# Exploring a minibinder's interface with an acyl carrier protein

The target is an acyl carrier protein from Myxococcaceae.

Target sequence: MKTSRVTETLLISLHALGHAPGSVSLITHLQDELGIDSIETVELAATVCGRLGLPPHLAPDVRNVHTVAELAARIEPLLARDSHLAVAAGSP

Starting minibinder: SGPIKKFRESAEKAKTLEEFIEASKELLRNYENDPISGEFAREMLEVLDQPHASVHEFIAAIKPVRQKHWNDPLWIAAESIWMDFLKRQLFNQ

Folding the sequences together gives this model.
Amino acid sequence: MKTSRVTETLLISLHALGHAPGSVSLITHLQDELGIDSIETVELAATVCGRLGLPPHLAPDVRNVHTVAELAARIEPLLARDSHLAVAAGSP
Amino acid sequence: SGPIKKFRESAEKAKTLEEFIEASKELLRNYENDPISGEFAREMLEVLDQPHASVHEFIAAIKPVRQKHWNDPLWIAAESIWMDFLKRQLFNQ
Repeated sequence: MKTSRVTETLLISLHALGHAPGSVSLITHLQDELGIDSIETVELAATVCGRLGLPPHLAPDVRNVHTVAELAARIEPLLARDSHLAVAAGSP
Repeated sequence: SGPIKKFRESAEKAKTLEEFIEASKELLRNYENDPISGEFAREMLEVLDQPHASVHEFIAAIKPVRQKHWNDPLWIAAESIWMDFLKRQLFNQ
């Protein structure tokens, strides 16, 4: 199964926080299974966005995010916007 | 409620962690002797009185109090205001 850049980066970031790759999946609950609460989800999102090279002003809305997949889904559209903006700015 | 509304206004204006901590302390002081939220308020005030070198240290420092009082009505009422400030700090560095 192919994993998106966002999902890969999120899993790497969770591993850096001590959550073994074999214990985390897309359906894993951030708070109930990993102990990552709402405040920490904001921090995690900032780490993932930073590792992806996204501009600091592109911040996802992480309210009501419960699973790894849901967090990834909040970040994924920011890559599309950044890529679209970069193409427009650099296109001859 | 008046204290939460005042806190939201002060927190929205806060530019630094220090300003946000002072706004949070003002909110929490209103509840120090509250029969429902007093324990949460007193414990969080103790943590907020400590120096914090970074936003990441601050987040780590408040976690034990947030974990213990995860369902406290004052925390629940203030949670999104705390999330919004931390988002501004972490993304607009």

All structures and binding effects described here are computed predictions, not measurements.

## 1. What does K63V/R66F/L90I do to the starting design?

Result: K63V/R66F/L90I scores far below the starting design, which remains the working design. Binder Lys63 forms a salt bridge with target Glu40 and a hydrogen bond to the Gly35 backbone, while binder Arg66 pairs with target Asp37. Valine and phenylalanine cannot supply those charges, a plausible cost. Binder Leu90, lying against target Val42 and Glu43, changes too, and the mutant has no reliable pose to show which substitution matters.

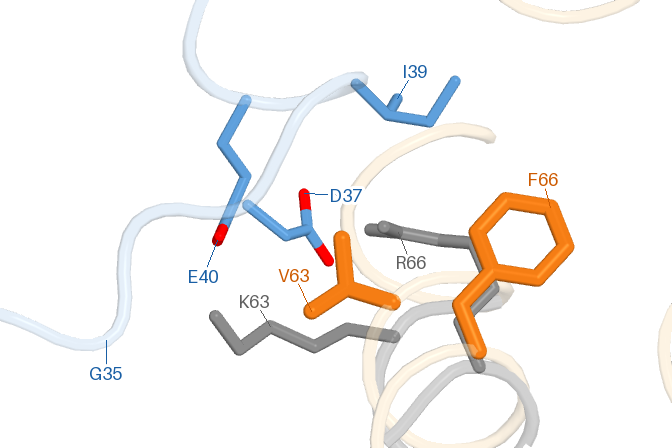
K63V and R66F are overlaid on the earlier pose near target Gly35, Asp37, Ile39 and Glu40, with old side chains gray, new ones orange and target residues blue. Each close-up shows one of several predicted models, with close polar atoms joined by dashes; a bond that most other predictions lack is treated as absent in the text.

## 2. How does K63D/R66P/F91L compare?

Result: With K63D/R66P/F91L, predicted affinity is much lower, and the placement of the binder is uncertain. Aspartate would bring a negative charge toward target Glu40, and proline may disturb the binder's fourth helix. Leucine also replaces the ring of binder Phe91, on the fifth helix, which rests on target Ala45, Ala46, Cys49, Ala59 and Pro60. The working design stays the same.

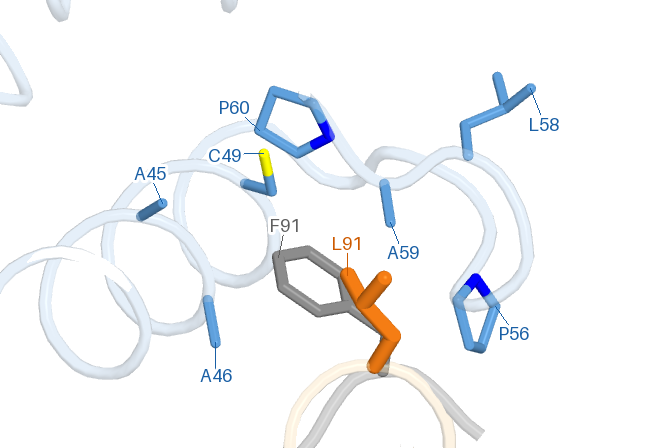
F91L is overlaid on the earlier pose beside target Ala45, Ala46, Cys49 and Pro60.

## 3. What follows from E18Q/W70Q/L90F?

Result: E18Q/W70Q/L90F is predicted to bind better and becomes the working design. Binder Phe90 keeps leucine's contacts with target Val42 and Glu43 and also reaches Ala46. In a binder loop, Gln70 hydrogen-bonds to target Gln31, where tryptophan had no lasting contact. Binder position 18 makes no steady contact in either form. Binder Lys63 gains a salt bridge to target Asp37, and binder Phe91 trades target Ala45 for Pro56. The larger nonpolar surface and the new polar contacts may all help.

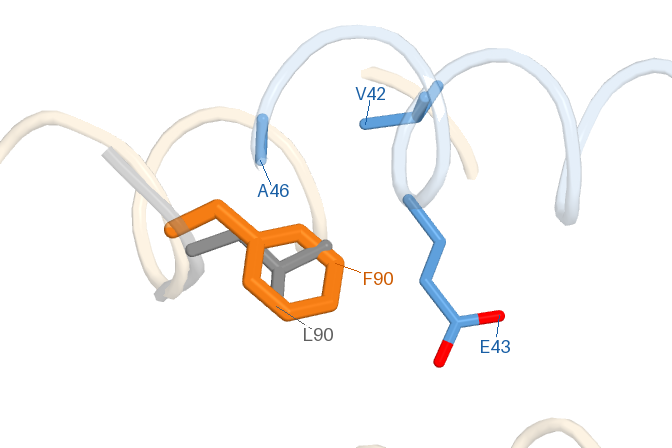
L90F is shown with target Val42, Glu43 and Ala46.

## 4. What is the effect of E79Q/D84S/L86A?

Result: The modelled interface deteriorates sharply with E79Q/D84S/L86A, so the mutant is dropped. All three substitutions lie on the binder's fifth helix. Glu79 hydrogen-bonds to target Ser38, which glutamine only grazes. Serine gives up the salt bridge from binder Asp84 to target Arg63, and binder Ala86 touches target Val42 instead of Ile39. Binder Met83 also loses target Val42, suggesting that both polar anchoring and packing suffer.

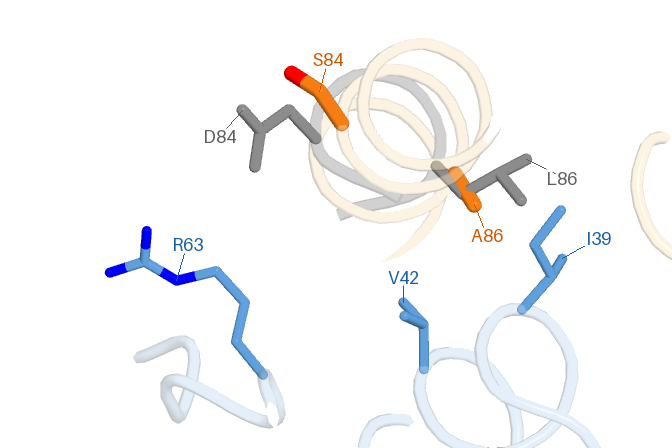
L86A and D84S appear with target Ile39, Val42 and Arg63.

## 5. How does H56R/F90Y/F91M fare?

Result: H56R/F90Y/F91M scores well below the working design and is set aside. Binder His56 hydrogen-bonds to target Glu43, while binder Phe90 and Phe91 cover a largely nonpolar surface around target Ala46. Arginine could in principle pair with glutamate, and flexible methionine may fit less snugly than a ring, but no dependable pose emerges to test either idea.

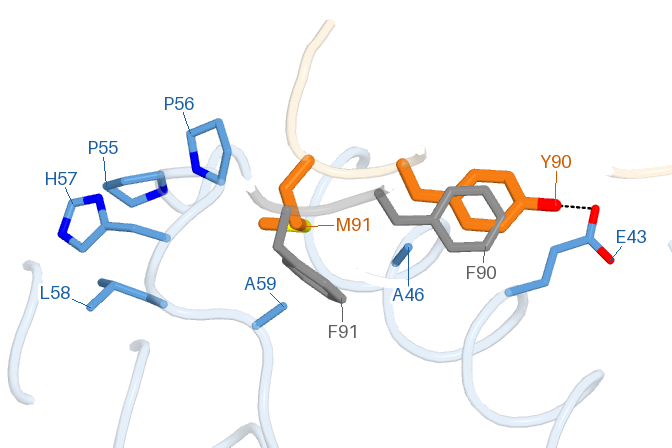
F91M and F90Y are drawn near target Glu43, Ala46, Pro56 and Leu58.

## 6. What happens with E79Q/F90Y/F91A?

Result: E79Q/F90Y/F91A is predicted to bind far worse and is not kept. Binder Gln79 retains the hydrogen bond to target Ser38, and binder Tyr90 adds one to Glu43 while losing Val42. Binder Ala91 merely brushes target Pro56 and His57, vacating the patch that phenylalanine covered. That lost nonpolar burial is a likely cause, although the substitution is not tested alone.

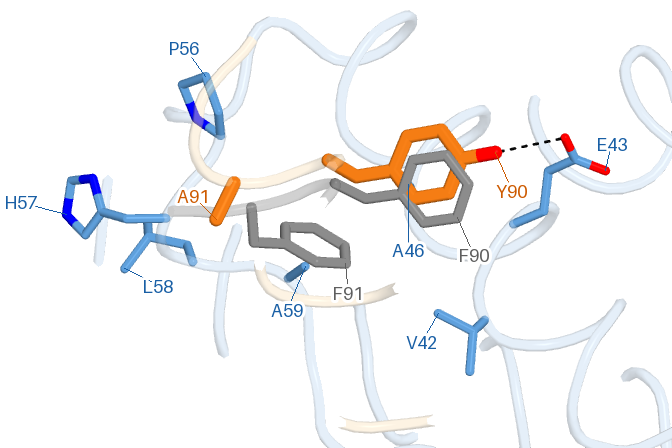
F91A and F90Y are shown with target Val42, Glu43, Ala46 and Pro56 through Ala59.

## 7. What does M83I/D84N/F90N change?

Result: Predicted affinity is far lower for M83I/D84N/F90N, leaving the working design in place. The long side chain of binder Met83 fits among target Ser38, Val42, Val62 and Arg63, and shorter, branched isoleucine may not reach as well. The asparagines remove the charge facing target Arg63 and the ring covering Val42 and Ala46. These explanations are tentative because the mutant's pose is unresolved.

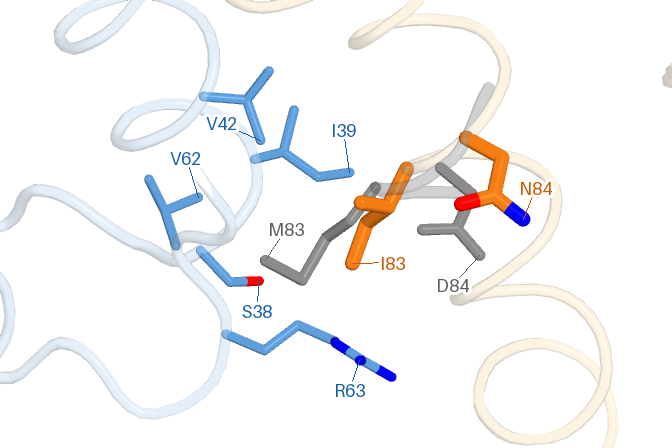
M83I and D84N appear near target Ser38, Val42, Val62 and Arg63.

## 8. Where does I59F/E79A/F91R stand?

Result: I59F/E79A/F91R falls far below the working design in score and is discarded. No trustworthy pose is found. Phenylalanine may crowd the spot where binder Ile59 meets target Ile39 and Glu43, alanine's side chain cannot hydrogen-bond to target Ser38, and arginine would bring charge to the nonpolar patch under binder Phe91.

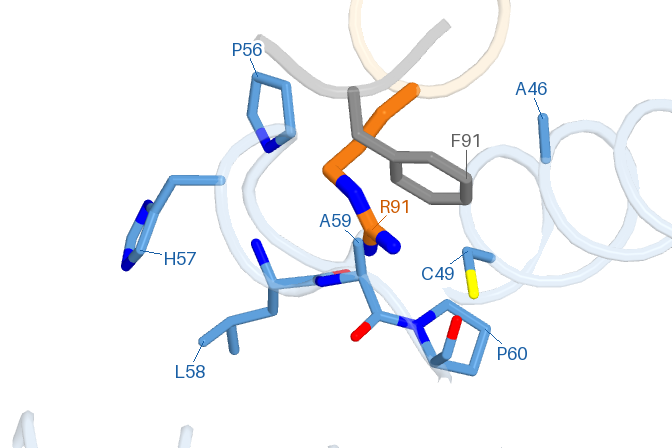
F91R is overlaid on the earlier pose near target Ala46, Cys49, Leu58 and Pro60.

## 9. What comes of E79K/S80T/L86K?

Result: E79K/S80T/L86K makes the modelled interface much worse and is not carried forward. Lysines replace the binder's hydrogen-bond partner for target Ser38 and a leucine resting on target Ile39. Binder Ser80 only skims target Arg63. Burying charge beside isoleucine could be costly, though the mutant's position is too uncertain to tell.

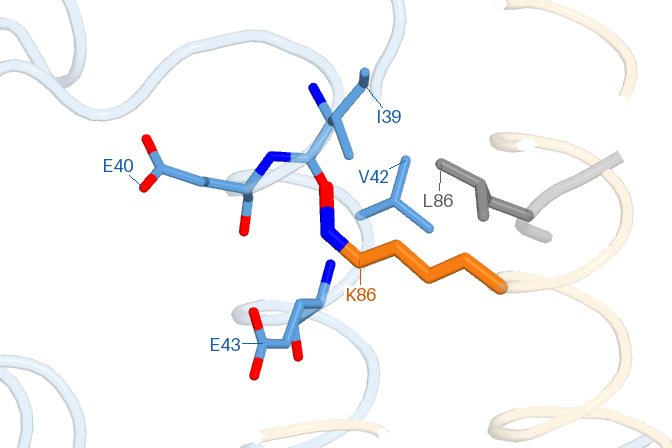
L86K is shown with target Ile39, Glu40, Val42 and Glu43.

## 10. How does S24N/L86V/F90L perform?

Result: The modelled interface improves with S24N/L86V/F90L, which becomes the working design. Binder Val86 sits against target Val42, whereas leucine touched Ile39. Binder position 90 returns to leucine, keeping target Glu43 and Ala46 but releasing Val42, so the two side chains may share this surface more comfortably. Binder Arg66 gains a salt bridge to target Glu40, and binder Phe91 regains target Ala45. Binder position 24 has no persistent target contact before or after.

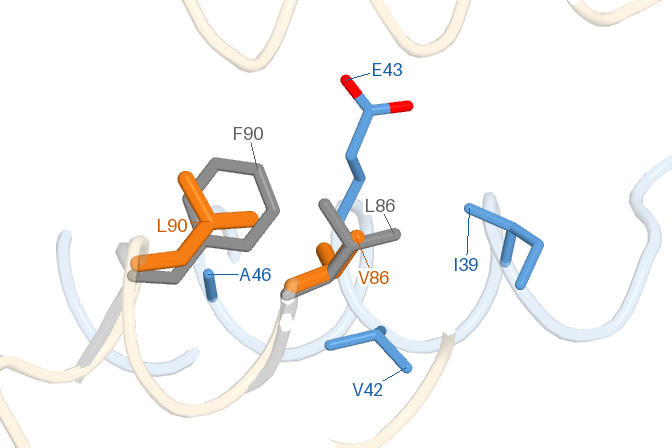
F90L and L86V are drawn with target Ile39, Val42, Glu43 and Ala46.

## 11. What does H56F/Q70N/M83A do?

Result: H56F/Q70N/M83A has a much lower predicted affinity, so the working design stands. Binder Phe56 still leans on target Glu43 but cannot make histidine's hydrogen bond. Binder Asn70 loses what had become a faint contact with target Gln31. Binder Ala83 hardly reaches the target, probably leaving a gap where methionine met Val42 and Val62. Binder Lys63 and Lys87 also lose their contacts with target Gly35 and Ala59, respectively.

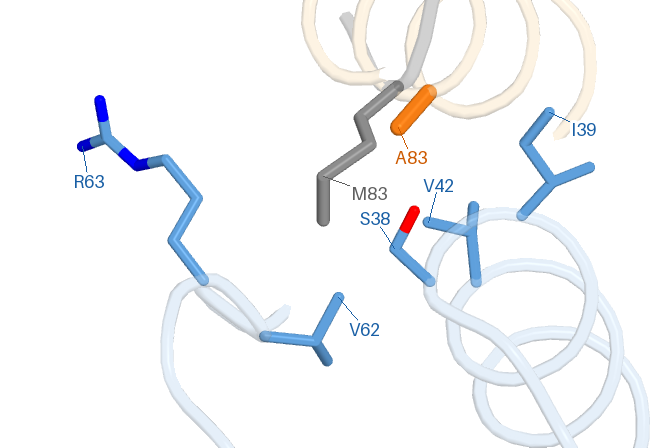
M83A appears with target Ser38, Ile39, Val42, Val62 and Arg63.

## 12. What is predicted for K63E/Q70M/F91L?

Result: K63E/Q70M/F91L is expected to bind much worse and is dropped. It yields no convincing pose. Like aspartate earlier, glutamate at binder position 63 may repel target Glu40, and leucine offers less surface than binder Phe91. The methionine replaces a glutamine that only lightly touches target Gln31.

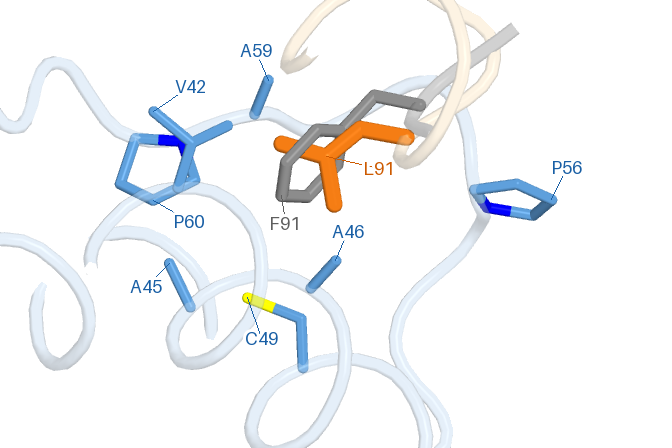
F91L is overlaid on the earlier pose among target Ala45, Ala46, Cys49 and Ala59.

## 13. How does E79H/V86I/L90H compare?

Result: E79H/V86I/L90H scores far below the working design, which is retained. Binder His79 still hydrogen-bonds to target Ser38, and binder Ile86 still meets Val42. Binder His90 keeps leucine's contacts and adds a hydrogen bond to target Glu43, while binder Met83 loses target Val42. These modest changes do not explain so large a drop, though His90 echoes Tyr90: an extra hydrogen bond does not ensure a better score.

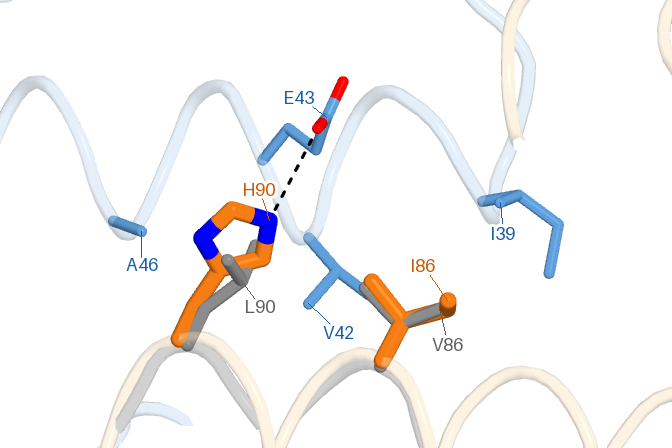
L90H and V86I are shown with target Ile39, Val42, Glu43 and Ala46.

## 14. What is the effect of H56F/L90M/F91L?

Result: With H56F/L90M/F91L, the modelled interface deteriorates greatly, and the mutant is set aside. It removes the side chain at binder position 56 that hydrogen-bonds to target Glu43 and reshapes both binder residues lying on target Ala46. All three replacements are hydrophobic, yet no clear pose forms, suggesting that hydrophobicity alone is not enough.

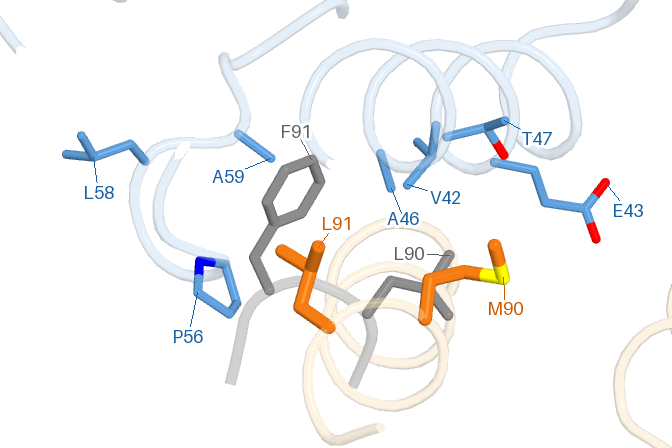
F91L and L90M appear near target Glu43, Ala46, Leu58 and Ala59.

## 15. What follows from E46A/I59V/I62T?

Result: E46A/I59V/I62T scores above the working design and replaces it. Binder Val59, though smaller than isoleucine, keeps the contacts with target Ile39 and Glu43. Binder positions 46 and 62 have no stable target contact in either form, and binder Arg66 loses its salt bridge to target Glu40. The contacts do not account for the gain, which might arise from changes within the binder.

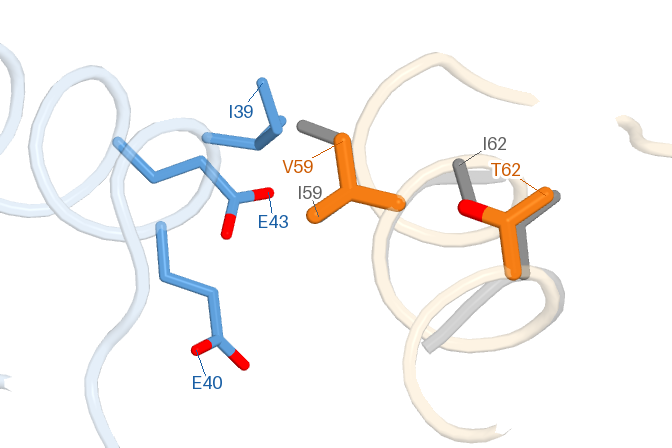
I59V and I62T are drawn near target Ile39, Glu40 and Glu43.

## 16. What happens with H56S/K63M/F91L?

Result: H56S/K63M/F91L is predicted to bind far worse and is not kept. Binder Ser56 scarcely reaches target Glu43. Binder Met63 still touches target Glu40 but lacks lysine's salt bridge and its hydrogen bond to the Gly35 backbone. Binder Leu91 shifts to target Pro56 and His57, leaving phenylalanine's broad patch, and binder Leu90 loses target Ala46. Polar and nonpolar losses probably both contribute.

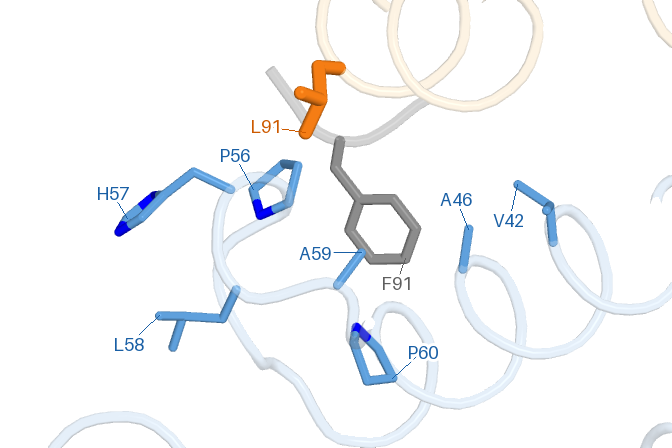
F91L is shown with target Ala46 and Pro56 through Pro60.

## What does this target want from a binder?

The best design is mutant 15, which carries E18Q/S24N/E46A/I59V/I62T/W70Q/L86V relative to the start. It scores far above the starting design, and its interface is predicted with confidence.

Final sequence: SGPIKKFRESAEKAKTLQEFIEANKELLRNYENDPISGEFAREMLAVLDQPHASVHEFVAATKPVRQKHQNDPLWIAAESIWMDFVKRQLFNQ

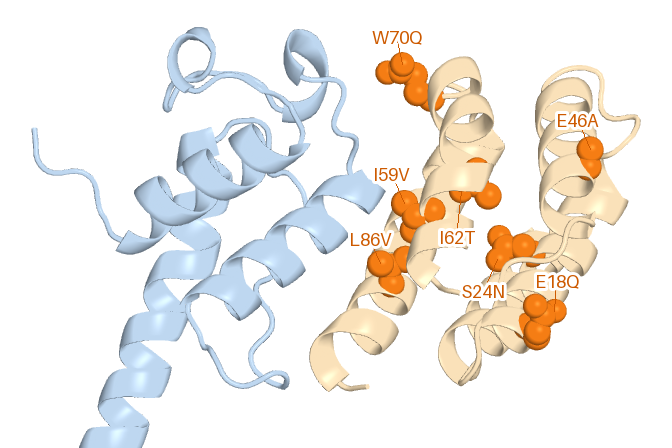
The whole final complex shows the target in pale blue and the binder in pale orange, with side chains that differ from the start as orange spheres.

Every mutant combines substitutions, so individual preferences are inferred. The predictions favor a nonpolar core on the binder's fifth helix: aromatic Phe91 over target Ala45, Ala46, Cys49 and Leu58 through Pro60, long Met83 against target Val42 and Val62, and compact Val86 with Leu90 between them. Phenylalanine is also tolerated at position 90. Target Ile39 is covered by binder Val59, Trp75 and Trp82.

Around this core, the predictions favor positive binder Lys63 and Arg66 facing target Glu40 and Asp37, with hydrogen bonds from binder His56 to target Glu43, binder Glu79 to target Ser38 and, less consistently, binder Gln70 to target Gln31.

They argue against replacing binder Phe91 or His56, shortening Met83, neutralizing or reversing the charge of Lys63, and putting polar or charged side chains at binder positions 86 and 90.